Mutating a minibinder against NADH-quinone oxidoreductase subunit C

An arginine in a target loop was the most distinctive residue of this site, because it paired its backbone directly with the backbone of the starting binder, a 92-residue minibinder. The target was NADH-quinone oxidoreductase subunit C from Janthinobacterium sp., possibly just one domain of it.

Target sequence: MTIKLELLEAALRNALGDQLQSLTQALGEVTIVVKSHDYASAMRVLRDHADLRFEEMIDLCGVDYSTYGDGLWEGPRFAVVSHLLSIKHNWRVRVRVFAADDEMPVVASMIDIWATANWYEREAFDFFGILFEGHNDLRRILTDYGFIGHPFRKDFPVSGYVEMRYDPEQKRVIYQPVTIDPRENVPRVIREEQYGAK

Starting binder: MLIFRKGDYWVDVIFGEDETIVKLAVDGIEYEVNVNDANVQPKPNAIIILAQFRAIESGEKANFRLKIERDEDGNLSATVKTKKMKVKLEKQ

Computed backbone of the complex, before any changes:
Amino acid sequence: MTIKLELLEAALRNALGDQLQSLTQALGEVTIVVKSHDYASAMRVLRDHADLRFEEMIDLCGVDYSTYGDGLWEGPRFAVVSHLLSIKHNWRVRVRVFAADDEMPVVASMIDIWATANWYEREAFDFFGILFEGHNDLRRILTDYGFIGHPFRKDFPVSGYVEMRYDPEQKRVIYQPVTIDPRENVPRVIREEQYGAK
Amino acid sequence: MLIFRKGDYWVDVIFGEDETIVKLAVDGIEYEVNVNDANVQPKPNAIIILAQFRAIESGEKANFRLKIERDEDGNLSATVKTKKMKVKLEKQ
């Protein structure tokens, strides 16, 4: 750990106190986990505290741990990971918050702290179904697709799933019933890997 | 249209030509969402809808999880979940 990272760690521990669930250093980067009930207040401290001033959010993404390590993961299934930058102090920090409920993952929205969070939170919602309390317009991004195929009608398939497919006649993706079983656990290697590798 | 009720809780799934609307009532407040805006997760014998709904009168936002499922006898039910409650409703 360099002197710079030691100073960052000390500033984080002093400013956040009991709001920190954990702090680790690896590969030249500091990662903190904040308690979910403290998330909004901890993130405001990260932006506003004189010794921190993380005024820039580089990115935010969702993570689904259910298929990680061939099922070795025993913690909460869903998390949100953010990368923050302090230009004033020339520091970066990675922040992780776990969603407590695997069935309905919810964390606070960061849009009132960093406006750029708006789009990133919609991406996490779109890919992972993570909900963000306080978001002003939480809806899907990646599809102009209409939901067609009426999976809830009286003939709702008993043994099947719906699937998305492109319909060239309607020039959009539609949902329609299938008889194919869902795929078994497959690792999700999307935006988390891209952002977390930084 | 699918209709689910339990006491003062209800869910209506309204199929349109180009869109599906879900309306629901929780604690006397009526909410709606266009399913095109929702995160929809198909499962064996079930569909899960996660979304930010809008209160029809006030415009206030609230998050709900809606699960619509078919049991082994073929009967449909709907379960509405928030951070504080979970209620199972029966198809009408």
């Amino acid at each position: 750990m360099t002197i710079k990272l030691e100073l960052l760690e000390a500033a984080l521990r002093n400013a956040l106190g009991d709001q920190l669930q954990s702090l680790t250093q690896a590969l030249g980067e500091v990662t903190i986990v904040v308690k979910s009930h403290d998330y909004a207040s901890a993130m405001r401290v990260l932006r506003d505290h004189a010794d921190l001033r993380f005024e820039e959010m580089i990115d935010l993404c969702g993570v689904d741990y259910s298929t990680y390590g061939d099922g070795l993961w025993e913690g909460p299934r869903f998390a949100v990971v953010s990368h923050l930058l302090s230009i004033k102090h020339n520091w970066r920090v990675r922040v992780r918050v776990f969603a407590a409920d695997d069935e309905m993952p919810v964390v606070a929205s960061m849009i009132d702290i960093w406006a750029t969070a708006n789009w990133y939170e919609r991406e996490a919602f779109d890919f992972f179904g993570i909900l963000f309390e306080g978001h002003n317009d939480l809806r899907r991004i990646l599809t102009d697709y209409g939901f067609i195929g009426h999976p809830f009608r009286k003939d709702f398939p008993v043994s099947g799933y719906v699937e998305m497919r492109y319909d060239p006649e309607q020039k959009r993706v539609i949902y329609q019933p299938v008889t194919i079983d869902p795929r078994e656990n497959v690792p999700r290697v999307i935006r988390e890997e891209q952002y977390g590798a930084k | 249209m699918l209709i689910f009720r339990k006491g003062d809780y209800w869910v209506d799934v309204i199929f349109g030509e180009d869109e599906t609307i879900v309306k629901l009532a929780v604690d006397g407040i009526e909410y709606e969402v266009n399913v095109n805006d929702a995160n929809v997760q198909p499962k064996p014998n079930a569909i899960i809808i996660l979304a930010q709904f809008r209160a029809i009168e006030s415009g206030e936002k609230a998050n709900f999880r809606l699960k619509i499922e078919r049991d082994e006898d073929g009967n449909l039910s709907a379960t509405v979940k928030t951070k504080k409650m979970k209620v199972k409703l029966e198809k009408q």

All structures here were computed, and every effect on binding reflects a prediction model's assessment of the interface rather than a measurement. Each trial was built on and compared with the best design so far, called the reference, and all mutations were in the binder.

In the starting model, that arginine, target R140, paired with binder D37. Binder N39 and Q52 hydrogen-bonded to the target backbone, binder L50 lay against target M104, G129 and L131, and binder K81, K83 and K86 formed salt bridges with acidic target residues.

Trial 1, P42V, left predicted binding essentially unchanged. The proline, in a binder strand, had rested on target Y161 and V162, whereas the valine met target M164 and Y175 in a shifted pose. One nonpolar contact seemed to have been traded for another, and the start remained the reference.

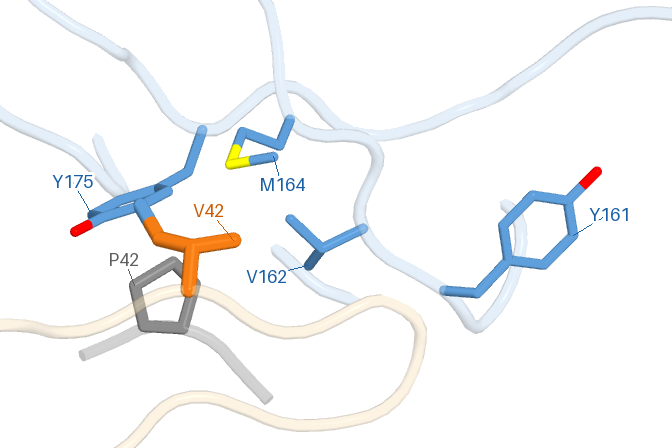
P42V beside target Y161, V162, M164 and Y175, with the old side chain gray, the new one orange and target residues blue. These views use one predicted model apiece and draw its polar contacts as dashes; the text follows the consensus of the predictions, so the two can differ.

Trial 2, N39F+P42I, was neither favored nor disfavored by the calculation. N39 had hydrogen-bonded to the backbone of target F125 and D126, both in a helix. Phenylalanine gave up those bonds and covered target F125, D126, F128 and G129, while I42 reached target M164, Y175, V186 and V189 as the binder moved. The added burial may have only offset the lost bonds, and neither mutation was kept.

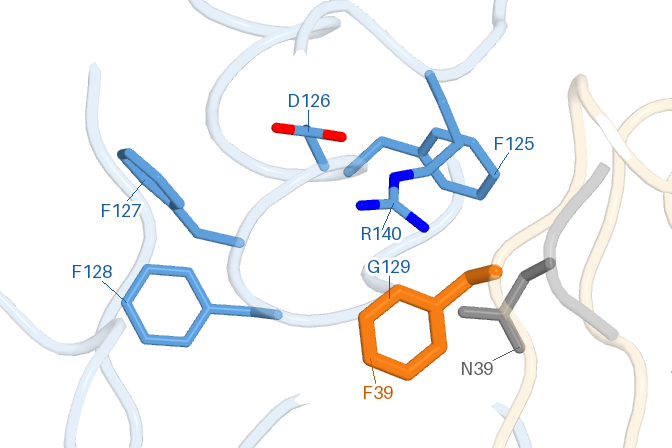
N39F with target F125 through G129 and R140.

Trial 3, N45M, was predicted to weaken binding. This loop position had no stable partner until methionine found target G160 and Y161. The binder shifted, however, losing both the backbone pairing of D37 with target R140 and the bond from Q52 to target L138. The new nonpolar contact probably did not repay those losses, and the asparagine stayed.

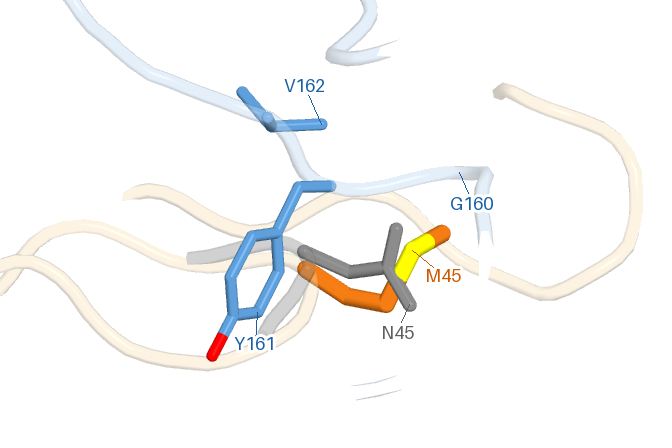
N45M near target G160, Y161 and V162, with the old binder superimposed on the new pose.

In trial 4, D37W+N39W, predicted binding stayed about level. W37 lay against target R139 and paired with R140 just as the aspartate had, which made sense for a bond between main chains. W39 exchanged the asparagine's hydrogen bonds for broad contact with target F125 through G129 and R140 in an altered pose. The extra aromatic surface brought no net gain and was not carried forward.

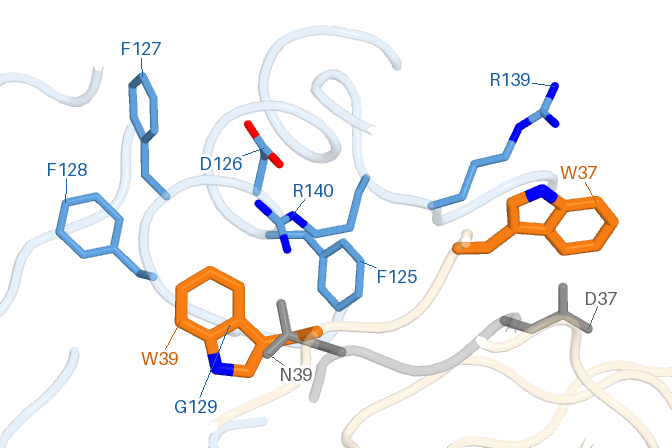
D37W+N39W with target F125 through G129, R139 and R140.

Trial 5, V35W+D37W, was strongly disfavored by the calculation and discarded. V35 had made no consistent target contact, and the mutant could not be placed reliably, so there were no new contacts to interpret. Since W37 had been tolerated in trial 4, suspicion fell on W35, or on two bulky rings crowding one loop.

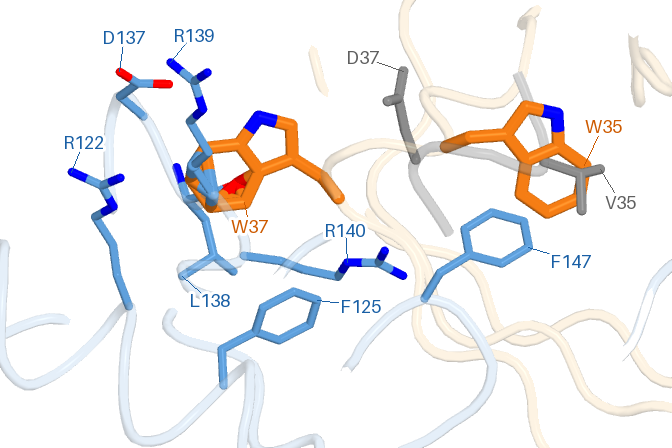
V35W+D37W near target F125, R139, R140 and F147, with the old binder overlaid on the new pose.

Trial 6, K83L, was predicted to strengthen binding. The loop lysine had formed a salt bridge with target E133. Leucine instead settled on V106 in a target strand, the pose adjusted, and binder N63 picked up a hydrogen bond to E133. Exposed salt bridges often yield little once desolvation is paid for, so a nonpolar contact plausibly served better here. This design became the reference.

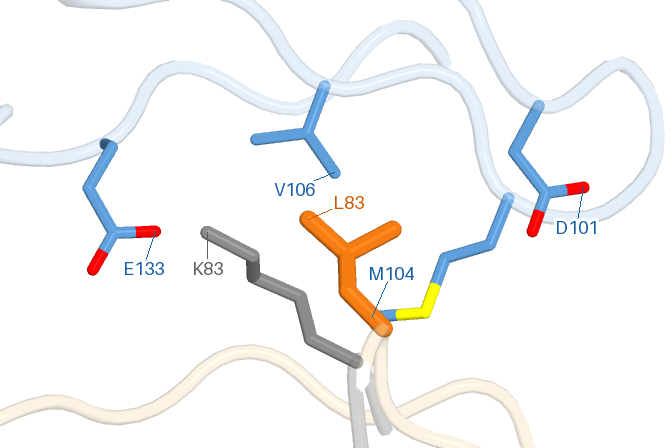
K83L among target D101, M104, V106 and E133.

Trial 7, P42V+K61L, made no appreciable difference to predicted binding. P42, which in the reference lay on target S159, gave way to a valine that contacted target Y161 and bonded to it through the binder backbone, again with a change of pose. L61 stayed against target N136 but lost the lysine's hydrogen bond to its backbone. The effects may have been small or offsetting, and the pair was dropped.

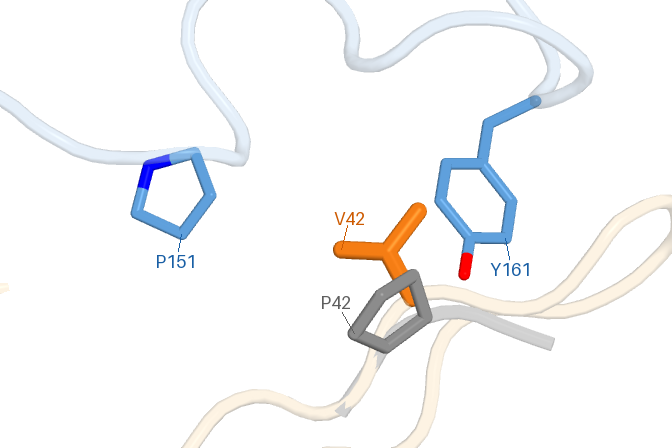
P42V near target P151 and Y161, with the old binder superimposed on the new pose.

Trial 8, P42V+N63L, was predicted to stabilize the complex by a large margin. L63, in a binder strand, lost the hydrogen bond to target E133 but fitted against both L131 and E133. V42 left target S159 and only grazed V162, E163 and M164. In the adjusted pose, binder V13, I47 and L50 gained contacts with target F152, F156 and L131, respectively.

Leucine beside target L131 could have extended the nonpolar patch formed by binder L50 and L83. That made N63L the likelier cause, especially as P42V alone had been neutral in trial 1, but N63L was never tested by itself. Both mutations joined K83L in the reference.

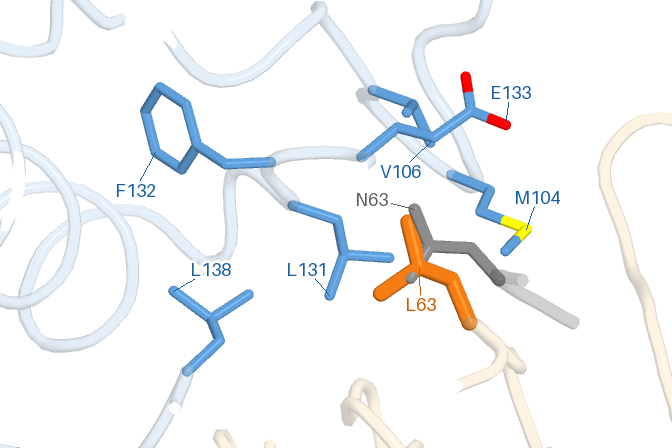
N63L with target M104, V106, L131 and E133.

With trial 9, N36D, predicted binding was unchanged. Both residues hydrogen-bonded to target R140 through their own backbone, and the added negative charge formed no salt bridge with the arginine. The side chain apparently mattered little in this exchange, and N36 was retained.

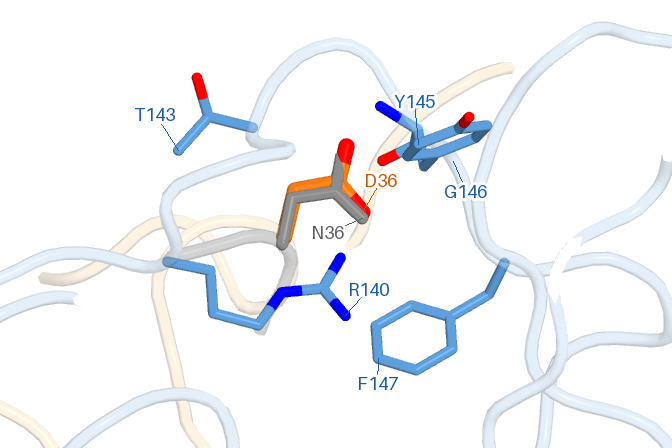
N36D beside target R140, T143, Y145 and F147.

Trial 10, S58T, came out about even in the calculation and was not adopted. Neither loop residue engaged the target consistently. Elsewhere, binder K61 lost its bond to target N136 and binder D18 gained one to target H150, with no evident net effect.

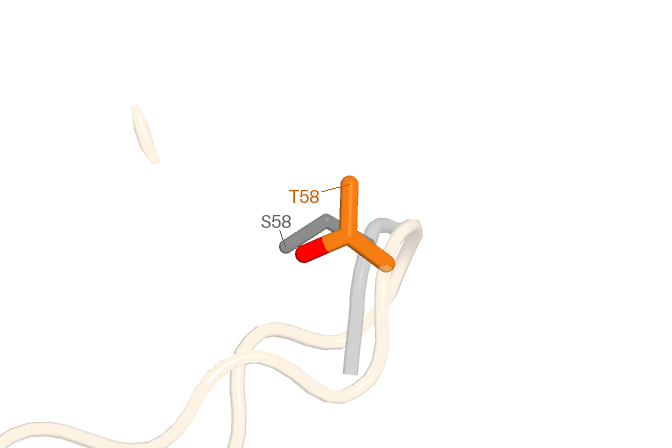
S58T, with no target residue near enough to be drawn.

Trial 11, N39Y+I47L, was predicted neither to strengthen nor to weaken binding. Tyrosine replaced the asparagine's hydrogen bonds with contact across target F125, D126, F128, G129 and R140, much as the other aromatics had. L47 kept the isoleucine's partners, target F152 and F156. Both exchanges looked roughly equivalent, and the reference stood.

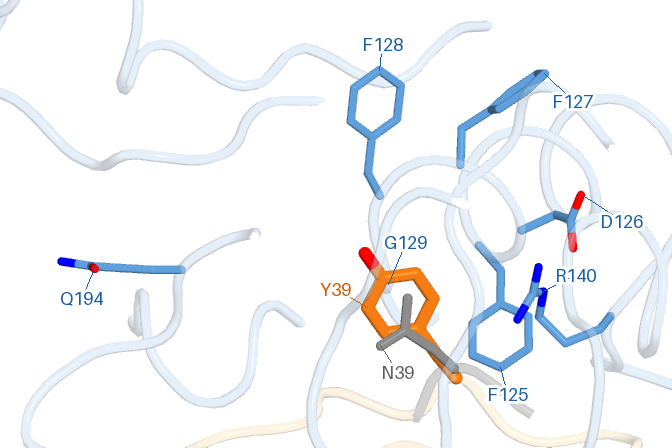
N39Y with target F125 through G129, R140 and Q194.

In trial 12, T82W+K86R, predicted binding was sharply reduced. Tryptophan, like the loop threonine before it, only brushed target M104, and arginine failed to keep the salt bridge from K86 to target E103. The binder moved, gaining backbone bonds at its N terminus but losing the pairing of D37 with target R140 and the contact of L50 with target M104. Either the bulk or the altered charge geometry could have unseated it, and both mutations were rejected.

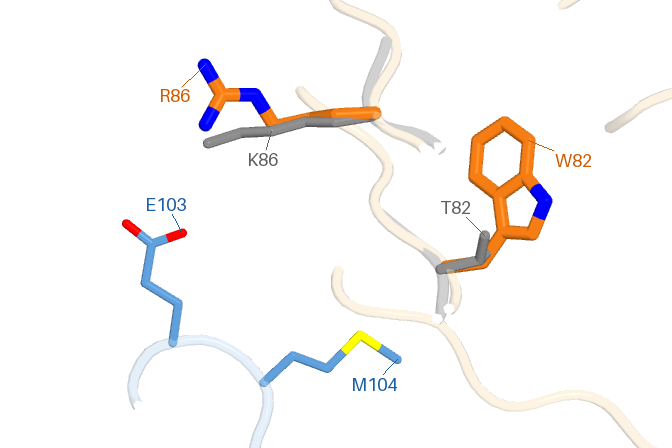
T82W+K86R near target E103 and M104, with the old binder overlaid on the new pose.

For trial 13, G16K+P44E, the calculation showed no clear preference. K16 preserved the glycine's backbone bond to target H150. Where P44 had skimmed target Y161, glutamate formed a salt bridge with target R191. A charge pair on a loop may have been too exposed to add much, and the reference was left as it was.

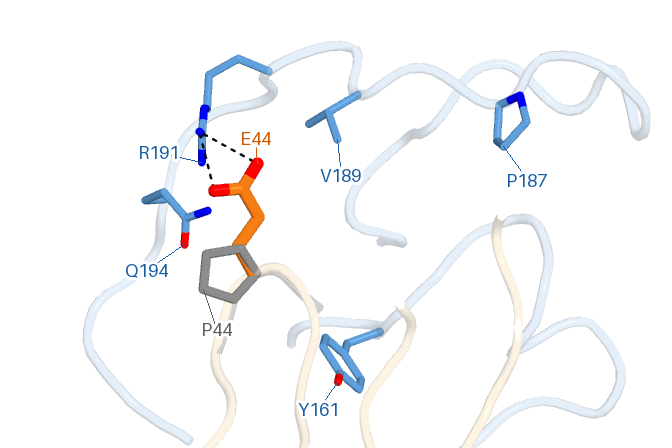
P44E near target Y161, V189 and R191.

Trial 14, G16E+R70I, was slightly favored by the calculation. G16 had bonded through its backbone to target H150, while R70, in a strand, had touched target P157 and bonded to the backbone of G160. In the shifted pose neither new residue had a lasting target partner, so the contacts did not explain the small gain. Both mutations entered the reference.

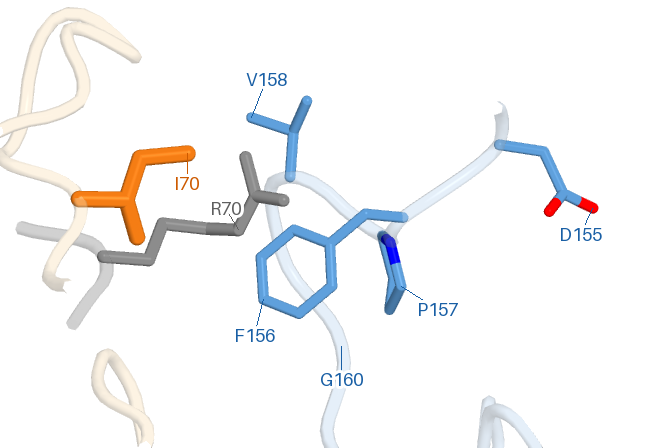
R70I beside target D155, F156, P157, V158 and G160.

Trial 15, K43E+I47L, left predicted binding about where it was. K43 had lacked a regular partner, and glutamate made only glancing contact with target R153 and F156. Position 47 moved from target F156 to Y175 as the pose changed, apparently swapping one aromatic neighbor for a comparable one. Neither mutation was kept.

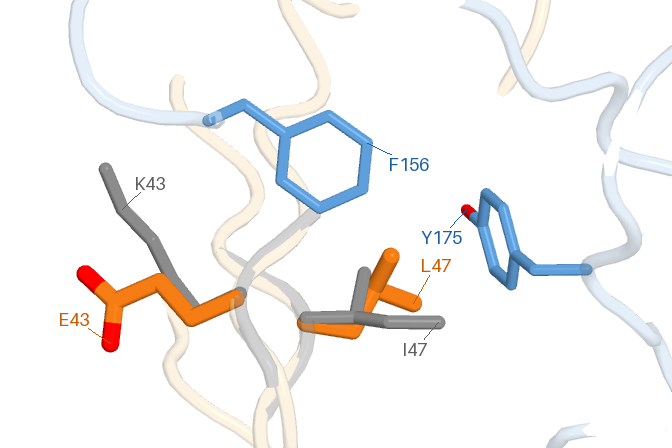
K43E+I47L near target F156 and Y175, with the old binder superimposed on the new pose.

The best design overall came from trial 14 and carried G16E+P42V+N63L+R70I+K83L. Its predicted binding was much improved over the start, and its interface was modelled with confidence.

Final binder: MLIFRKGDYWVDVIFEEDETIVKLAVDGIEYEVNVNDANVQVKPNAIIILAQFRAIESGEKALFRLKIEIDEDGNLSATVKTLKMKVKLEKQ

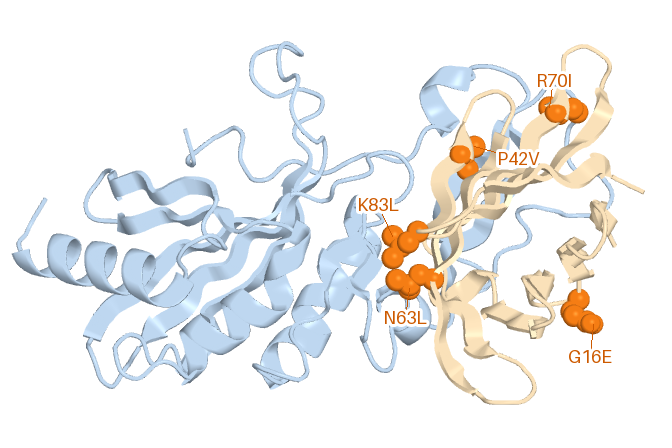
The final complex, with the target pale blue, the binder pale orange and side chains that differ from the start as orange spheres.

Taken together, the predictions favored a nonpolar patch over target M104, V106 and L131, supplied by leucines at binder positions 50, 63 and 83, with the clearest evidence for L83. Beside it, the favored designs kept binder K81 and K86 as positive partners for target E103, with K81 also reaching D101 and binder R65 bonding to the E103 backbone. Polar Q52 and K61 held the backbone of the target loop from H135 to L138, and aliphatic I47 met target F156. Binder position 37 contributed its backbone to target R140, while position 39 accepted either asparagine or an aromatic ring against the target helix.

The predictions argued against the bulky loop changes in N45M, V35W+D37W and T82W+K86R, each of which lost the R140 pairing or left no reliable pose. New contacts around target Y161, Y175 and R191 offered little by comparison.